Mutating a minibinder against a bacterial STAS/SEC14 domain-containing protein

Target sequence: MSTVKLEVQLSSEALFQAVQQLNEPDFDKFVSQVIILHTQRKAAKLIKEEAELFLKNNPDISDNTQIYYNQLIAKADEENLTDEEYRELLRLSEQIDQLQAHRFEYLADLAHLHGVSLMELMKNLGFQT

Starting binder, 70 residues: QAMVTYIVRTLIRRLRFHRKHGQRRMLARTYKVAKKVLAAVLSSDEPFSDELKDAIEQLQDILDKIAADN

Backbone model:
């Protein structure tokens, strides 16, 4: 004798009917859990909307700038930089870090303000599959 | 966890670069930001991937070195 696992797709109507059959303590517990879930979803939506507005108004460096910076870093690793290229690397590093530090600080501050970890915040923004 | 790992690794590279090249003002700013990011990462109840654990350890190491320089 063996058991077989079957997956059943349940509509919201079927779930509601099942919930109606719960005894009073189980029903109260389920309702409390649903309220918590709903509150968490609403909070996540508000956080996402705020973060999306911030990121729209504070764009990261352009792809071309990133590519050029990476090329200079590669030349530095090969000890092929001229003095002029080294000065340009330092200027670009300061420019890039000012933008990235601003964005990273905002994200950390937003996570702290809303009592979530940075992991939770990144999930809300859709950076995890 | 991939995006968080990217953020942490980027901060490590920036801290090392600023320290190596004597960019004291940028080092101080990036140090502050890195401390905030680390706190936000460590507040998670979820287990970290091996890659993220390694990045966190490297970030803590460079932050400790920078603090000792003061």
């Amino acid at each position: 004798m063996s058991t077989v696992k079957l997956e059943v797709q349940l509509s919201s109507e079927a779930l509601f009917q099942a919930v109606q059959q719960l005894n009073e303590p189980d029903f109260d517990k389920f309702v409390s859990q649903v309220i918590i879930l709903h509150t968490q979803r609403k909070a996540a939506k508000l956080i996402k909307e705020e973060a999306e507005l911030f990121l729209k108004n504070n764009p990261d460096i352009s792809d071309n700038t990133q590519i050029y910076y990476n090329q200079l870093i590669a030349k530095a690793d090969e000890e092929n930089l001229t003095d002029e290229e080294y000065r340009e690397l330092l200027r670009l590093s300061e420019q890039i870090d000012q933008l990235q530090a601003h964005r990273f600080e905002y994200l950390a501050d937003l996570a702290h303000l809303h009592g979530v970890s940075l992991m939770e915040l990144m999930k809300n923004l859709g950076f995890q599959t | 966890q991939a995006m968080v790992t990217y953020i942490v690794r980027t901060l490590i590279r920036r801290l090392r670069f600023h320290r190596k090249h004597g960019q004291r003002r940028m080092l101080a700013r990036t140090y502050k930001v890195a401390k905030k990011v680390l706190a936000a990462v460590l507040s998670s109840d979820e287990p970290f991937s091996d890659e993220l654990k390694d990045a966190i350890e490297q970030l803590q190491d460079i932050l400790d070195k920078i603090a000792a320089d003061n």

The site on this STAS/SEC14 domain-containing protein is mostly helical. The target's Tyr86, Leu89 and Leu90 lie at one end, the acidic Glu94, Asp97, Glu105 and Asp109 run along the middle, and Phe104, Leu118, Met119 and Met122 offer a hydrophobic surface. The binder meets it mainly with its first two helices. All structures and outcomes here are computed predictions, not laboratory measurements.

Each step mutates the template, the best binder so far. Residues numbered 69 and above always belong to the target in what follows, and lower numbers to the binder.

1. What does R14Q/A40S/F48P/E51D do? The binder's Arg14, in helix 1, bonds to the target's Tyr69 and Asp97, and Ala40, in helix 2, meets Ala108 and the Leu118 backbone. Phe48 and Glu51 have no lasting target contact. The set is expected to enhance affinity and becomes the template. Gln14 lies against Asp97 and hydrogen-bonds to Gln100, Ser40 bonds to the Leu118 backbone, and Gln23 reaches Ser93. Arg13 takes over the Asp97 salt bridge, so a wider polar network may explain the gain.

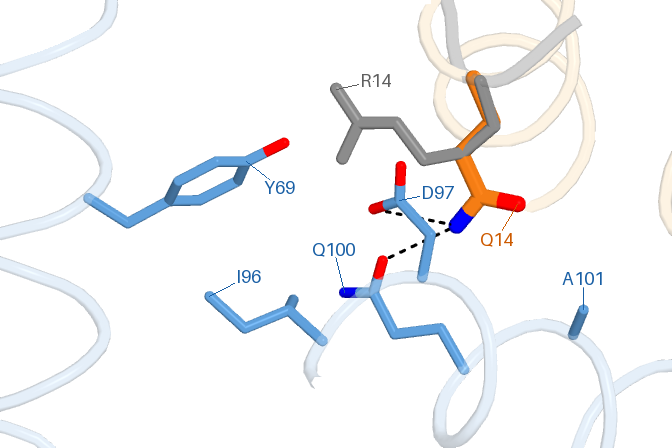
R14Q, with the old side chain gray, the new one orange, and target residues including Tyr69, Asp97 and Gln100 blue. In every panel, a dashed line is a polar contact in that particular model; the discussion ignores those that don't recur across predictions.

2. How does M26H/K36L/V37W fare in helix 2? Met26 rests on the target's Glu94, Asp97 and Gln98, Lys36 pairs with Glu105 and Asp109, and Val37 grazes Phe104, Ala108 and Leu118. This is a far poorer predicted binder, with no reliable placement on the target. Lost salt bridges and crowding by tryptophan are both plausible causes.

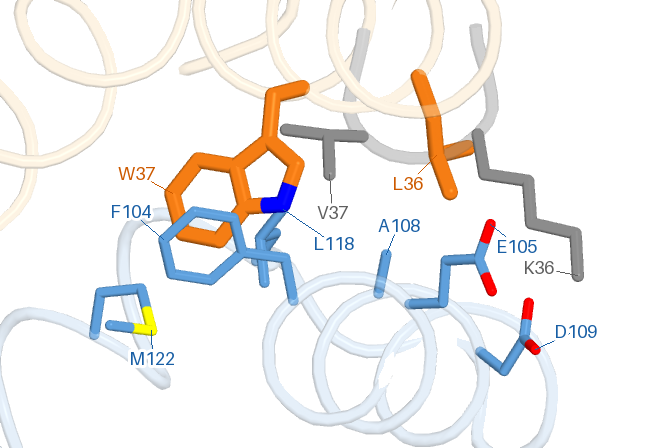
V37W and K36L beside target Phe104, Glu105, Asp109 and Leu118.

3. What about F17M/K36H/V37L? Phe17, in helix 1, covers the target's Leu89, Leu90 and Ser93, while Lys36 holds its acidic partners and Val37 sits near Phe104. The combination is predicted to be severely damaging, leaving the binding geometry uncertain. Methionine may not replace the ring's broad surface, and histidine, being mostly neutral, probably cannot stand in for lysine.

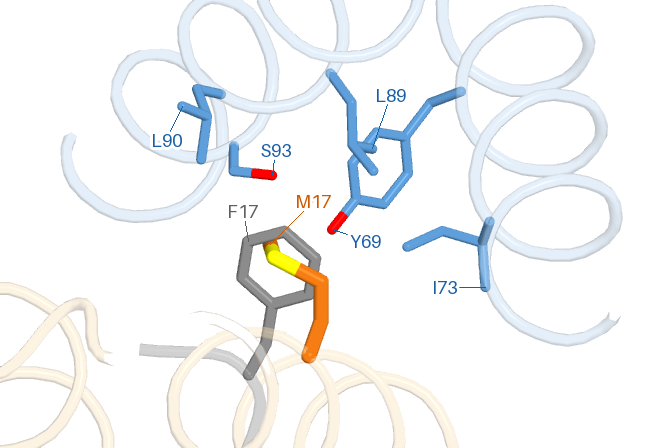
F17M near target Ile73, Leu89, Leu90 and Ser93.

4. What happens at the binder's N-terminus with Q1L/V4W? Gln1 touches the target's Met119, and Val4 nestles against Leu118, Met119 and Met122. The pair is expected to reduce affinity sharply, and no dependable complex emerges. Although the patch is hydrophobic, it may lack room for tryptophan.

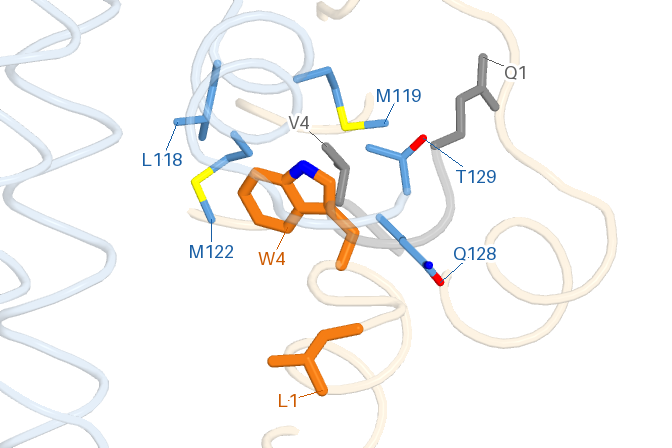
V4W and Q1L with target Leu118, Met119 and Met122.

5. Where does T10Y/R13V/Q14K/M26H lead? Thr10 touches the target's Phe104, Arg13 bonds to Tyr69 and Asp97, Gln14 bonds to Gln100, and Met26 lies beside Asp97. It gives a much poorer predicted binder whose position is unresolved. Three binder residues around Asp97 change together, which probably dismantles that network, though the bulk of Tyr10 could also matter.

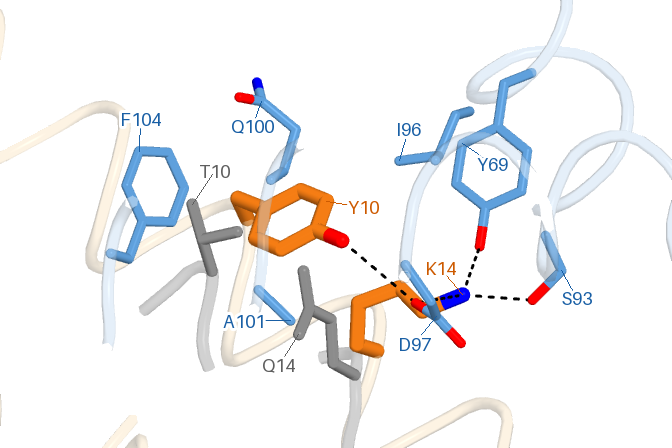
Q14K and T10Y near target Asp97, Gln100 and Phe104.

6. How does helix 1 respond to T10L/H21V? Thr10 sits against the target's Phe104, and His21 hydrogen-bonds to Tyr86 while touching Leu90. These mutations are predicted to be highly damaging, with no trustworthy arrangement to inspect. Valine cannot make histidine's hydrogen bond, and leucine may fit badly beside Phe104, but their effects cannot be separated.

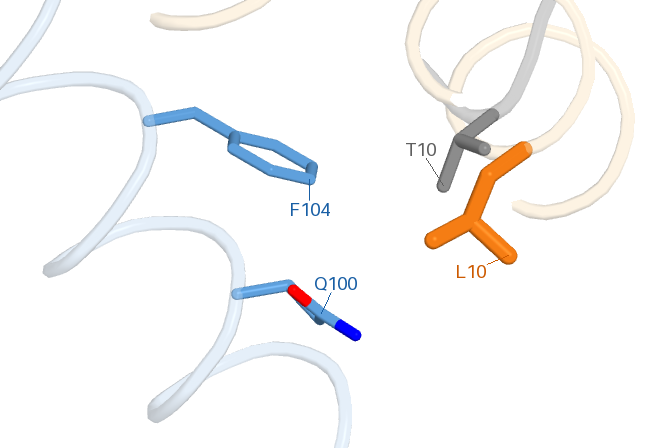
T10L beside target Gln100 and Phe104.

7. What follows from F17K/R25Y/S40I/S43N? Phe17 covers the target's Leu89 and Leu90, Ser40 bonds to the Leu118 backbone, and Arg25 and Ser43 just brush Glu94 and Ser117, respectively. The set is expected to reduce affinity greatly and yields no settled binding mode. Likely liabilities are a charge against the leucines and a branched side chain in place of a small hydroxyl-bearing one.

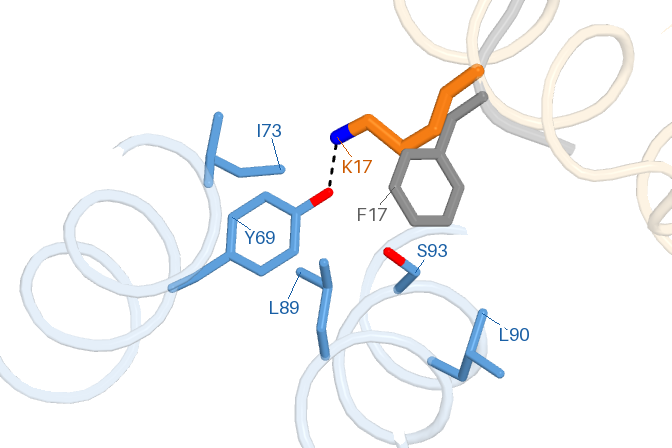
F17K with target Ile73, Leu89 and Leu90.

8. What does M26K/R29T/V37W/S40H do to helix 2? Met26 and Arg29 both touch the target's Gln98, Val37 skims Phe104, and Ser40 bonds to the Leu118 backbone. The result is a far poorer predicted binder. Trp37 does reach Phe104, Leu118 and Met122, and His40 meets Ala108, Ala111, His112 and Leu118, each also bonding to the target's backbone. Elsewhere, however, Gln23 loses Ser93, Ser44 loses Met119, and Glu46 loses its salt bridge to Lys123. The larger side chains may lever the binder out of position.

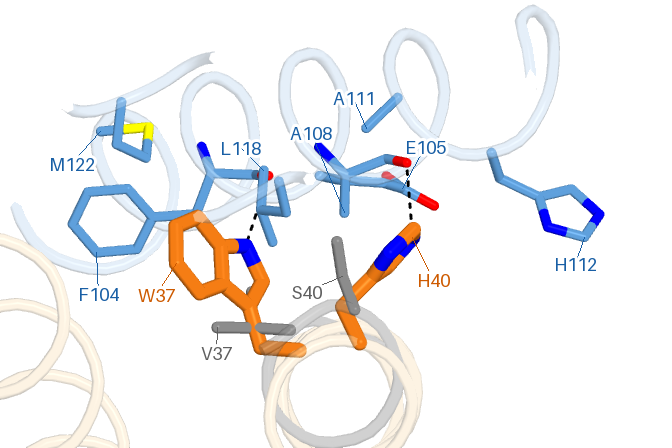
S40H and V37W among target Phe104, Ala108, His112 and Leu118.

9. How does L11F/F17V/V33K compare? Leu11 touches the target's Phe104, Phe17 covers the leucine pair, and Val33, in helix 2, fits against Ala101, Phe104 and Glu105. The trio is predicted to be very damaging, and its contacts cannot be assigned. It may crowd Phe104 while leaving Leu89 and Leu90 poorly covered.

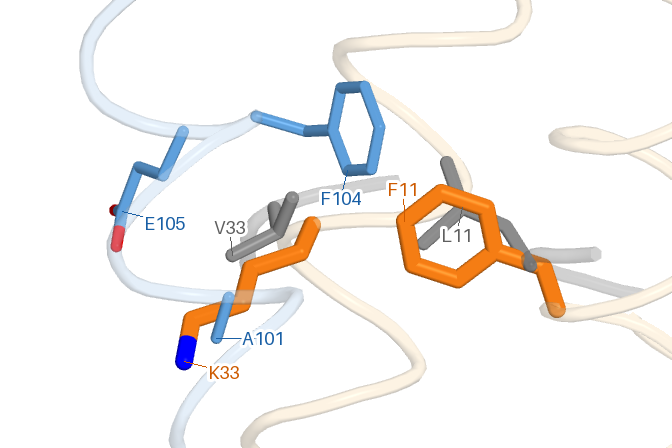
V33K and L11F near target Ala101, Phe104 and Glu105.

10. And I7W/H18Y/V33E? The binder's Ile7 and Val33 both lean on the target's Phe104, and His18 hydrogen-bonds to Asp97. This step is expected to reduce affinity steeply, with no clear docking arrangement. Glutamate could be repelled by Glu105, and either larger ring could disturb the fit of helix 1.

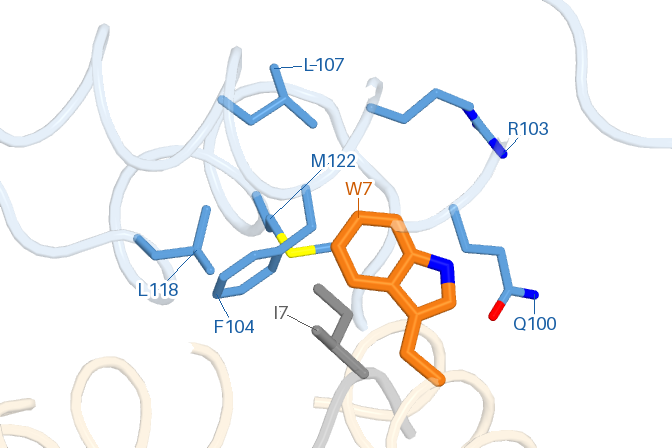
I7W with target Phe104, Leu107, Leu118 and Met122.

11. What comes of R25H/V33M/K36H? Arg25 lightly meets the target's Glu94, Val33 sits by Ala101 and Phe104, and Lys36 bridges Glu105 and Asp109. The variant is a much poorer predicted binder and cannot be placed with confidence. As in steps 2 and 3, losing the Lys36 charge is a suspect, though it never changes alone.

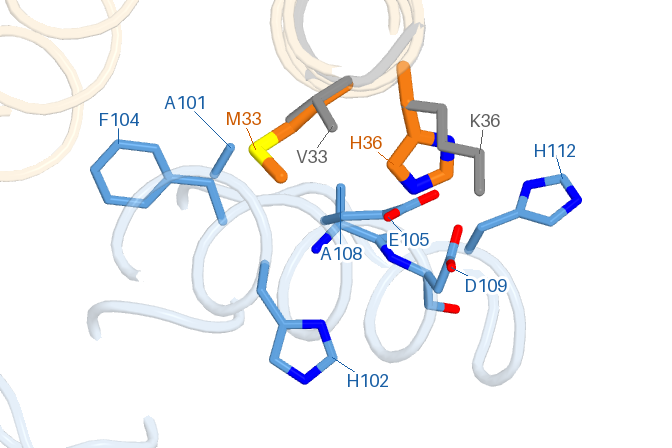
V33M and K36H laid onto the template's pose, near target Phe104, Glu105 and Asp109.

12. What is the effect of I7Q/H18N/R25K/R29E? Ile7 contacts the target's Phe104, His18 bonds to Asp97, Arg25 grazes Glu94, and Arg29 rests on Gln98. It is predicted to be strongly damaging, leaving no credible interface. Glutamine probably weakens the hydrophobic contact, while Glu29 brings negative charge toward an already acidic helix.

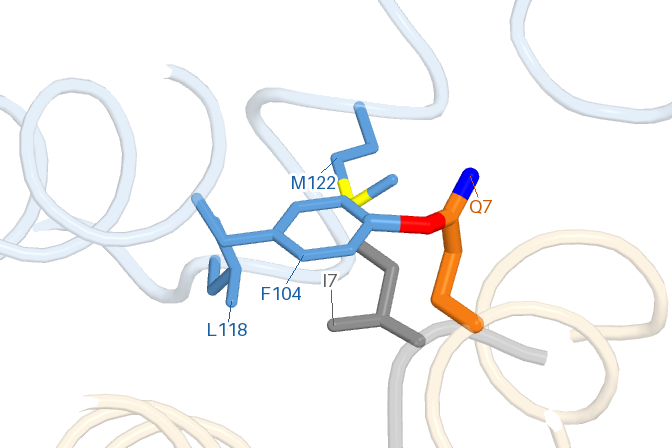
I7Q beside target Phe104, Leu118 and Met122.

13. How does V4S/Q23N fare? Val4 lies against the target's Leu118, Met119 and Met122, and Gln23, in the loop after helix 1, bonds to Ser93. The pair is predicted to be advantageous and joins the template. Ser4 only skims the hydrophobic patch, Asn23 bonds to Glu94, Arg29 gains a salt bridge to Glu105, and Glu46 touches Met119. The shorter side chains may let the binder settle differently, though neither can be credited alone.

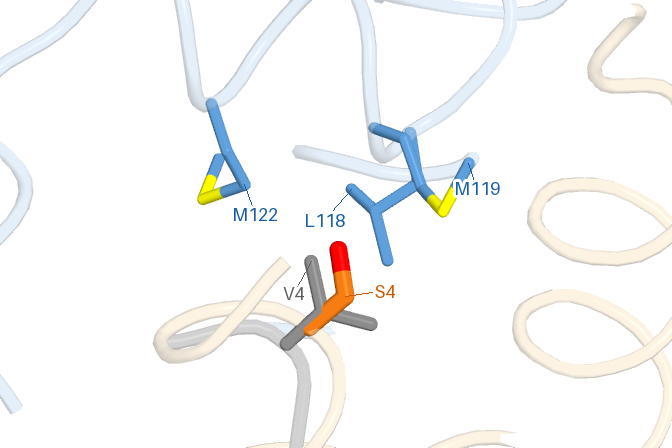
V4S with target Leu118, Met119 and Met122.

14. What does Y6W/V33R/V37R bring? Tyr6 brushes the target's Gln100 and Thr129, Val33 fits against Ala101 and Phe104, and Val37 lies near Phe104 and Leu118. It is expected to reduce affinity drastically, and the binder finds no definite position. Despite the acids nearby, arginine is probably too long and polar for these largely hydrophobic spots.

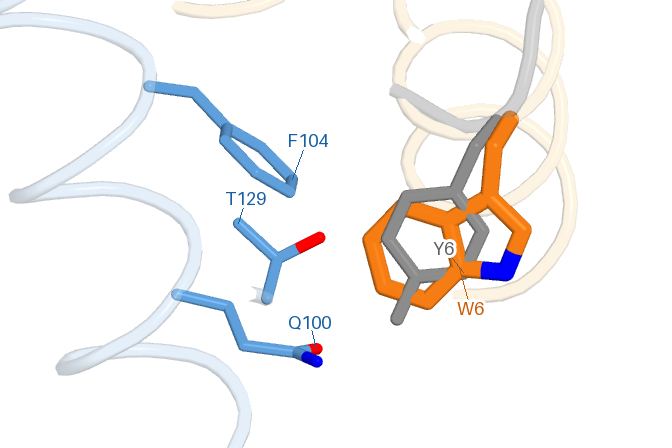
Y6W laid onto the template's pose, near target Gln100, Phe104 and Thr129.

15. What about S4V/Y6W/R29Y? Ser4 grazes the target's Leu118 and Met119, Tyr6 brushes Gln100, and Arg29 pairs with Glu105. This is a poorer predicted binder. Val4 regains contact with Leu118 and Met119, Trp6 reaches Phe104, and Tyr29 touches Ala101 and hydrogen-bonds to Glu105. These additions apparently do not offset losing the Arg29 salt bridge and the packing of Lys36 against Glu105.

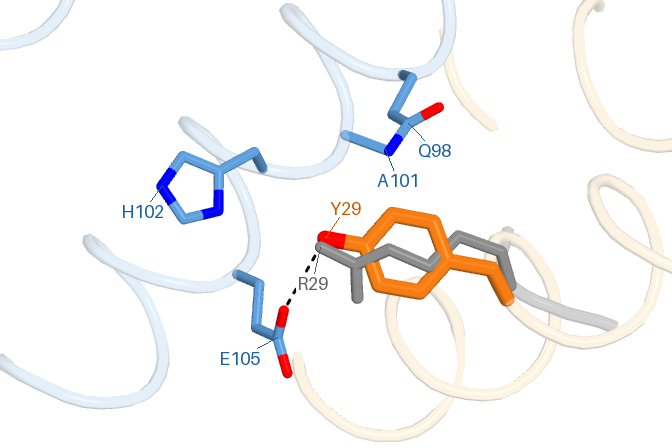
R29Y near target Gln98, Ala101 and Glu105.

16. What happens with I12V/S43A? Ile12 has no persistent target contact, and Ser43, at the end of helix 2, just reaches the target's Ser117. The pair is predicted to be tolerated, with no clear change, so the template stays. Ala43 remains in light contact, Ser40 gains a backbone-to-backbone bond with Leu118, and Glu46 leaves Met119. These shifts may cancel out.

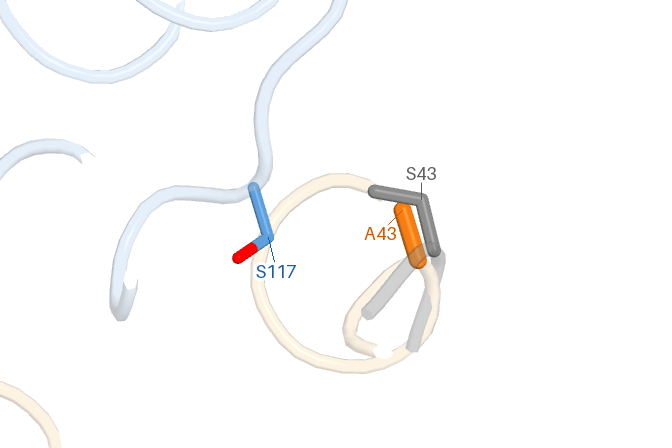
S43A beside target Ser117.

17. How does R25Y/R29H turn out? In this template, Arg25 and Arg29 form salt bridges with the target's Glu94 and Glu105, respectively. The mutations are expected to leave affinity about the same and are not kept. Tyr25 merely grazes Gln98, and His29 skims Ala101 and Glu105. The two bridges seem dispensable, perhaps because water competes for these charges.

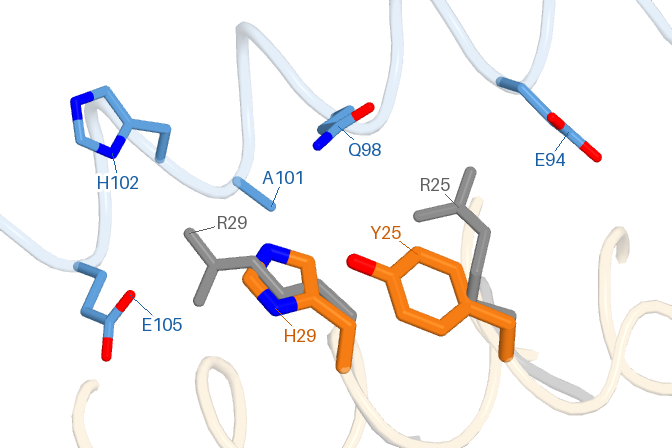
R29H and R25Y with target Glu94, Gln98, Ala101 and Glu105.

18. What does Q1M/K35R/S43A do? Gln1 touches the target's Met119, Lys35 has no stable target partner, and Ser43 brushes Ser117. The variant is a better predicted binder and becomes the template. Ala43 now rests on Ser117, and Met3 and Ser40 gain backbone-to-backbone bonds with Gln128 and Leu118, while Lys32 loses a salt bridge to Glu105 and Glu46 leaves Met119. Neither Met1 nor Arg35 holds the target, and S43A brought no gain alongside I12V, so the contacts do not reveal which mutation helps.

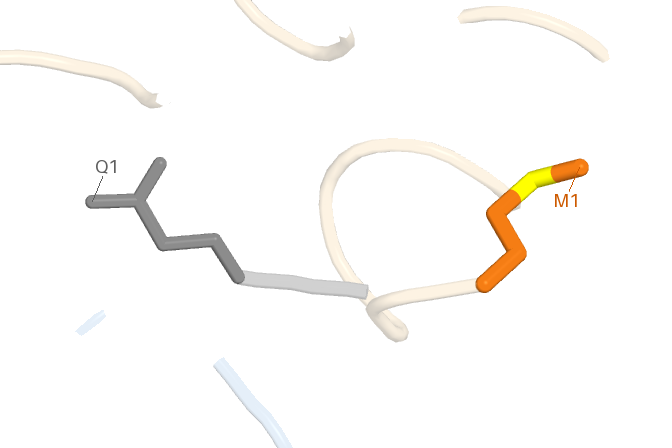
Q1M, with the old binder laid onto the new pose and no target residue close enough to draw.

19. Where does L11M/R13G/M26Y/V37M lead? Leu11 touches the target's Phe104 and Val37 grazes it, Arg13 bonds to Tyr69 and Asp97, and Met26 spans Glu94, Asp97 and Gln98. The set is predicted to be severely damaging, with no well-defined complex. Glycine removes the arginine's bonds and may destabilize helix 1, and the larger residues in helix 2 could add strain.

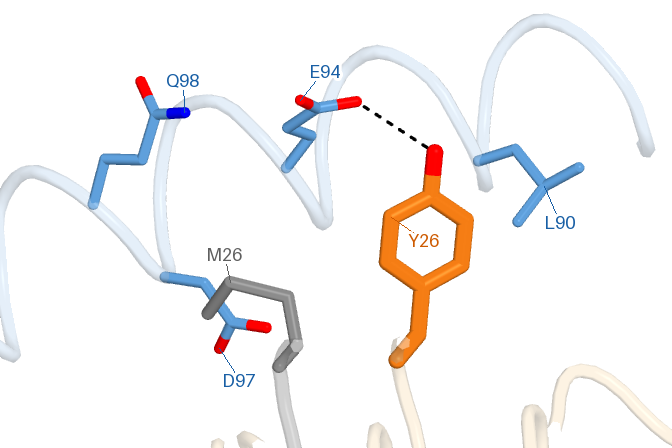
M26Y near target Leu90, Glu94, Asp97 and Gln98.

The best design is the template from step 18, a far better predicted binder than the start. It carries Q1M/V4S/R14Q/Q23N/K35R/A40S/S43A/F48P/E51D, and its interface is modelled with confidence.

Final binder: MAMSTYIVRTLIRQLRFHRKHGNRRMLARTYKVARKVLASVLASDEPPSDDLKDAIEQLQDILDKIAADN

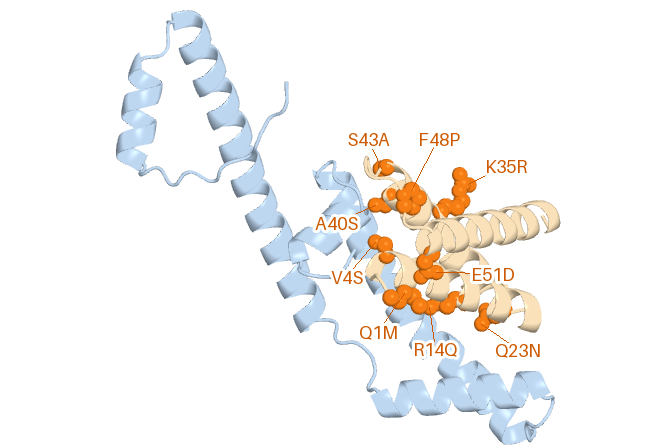
The whole final complex, with the target pale blue, the binder pale orange, and side chains that differ from the start as orange spheres.

What does this target want from a binder? Because mutations always came in groups, each positional preference is an inference. The predictions favor modest, mostly hydrophobic side chains around the target's Phe104, supplied by Ile7, Thr10, Leu11 and Val33, and an aromatic Phe17 over Leu89 and Leu90. They favor a polar network around Asp97, made by Arg13, Gln14 and His18 with Met26 alongside. His21 and Asn23 add hydrogen bonds to Tyr86 and Glu94, and Lys36 supplies positive charge for Glu105 and Asp109. The charges at binder positions 25 and 29 appear less important.

Near the target's Ser117, Leu118 and Met119, the predictions favor small residues at binder positions 4, 40 and 43, with hydrophobic contact in that region coming from Met3, Val41 and Leu52. They disfavor combinations that enlarge Val33 or Val37, put bulk at 4 or 40, replace Phe17, or remove the charge of Arg13 or Lys36. A larger side chain that gains local contacts is best avoided when the rest of the modelled interface loosens around it.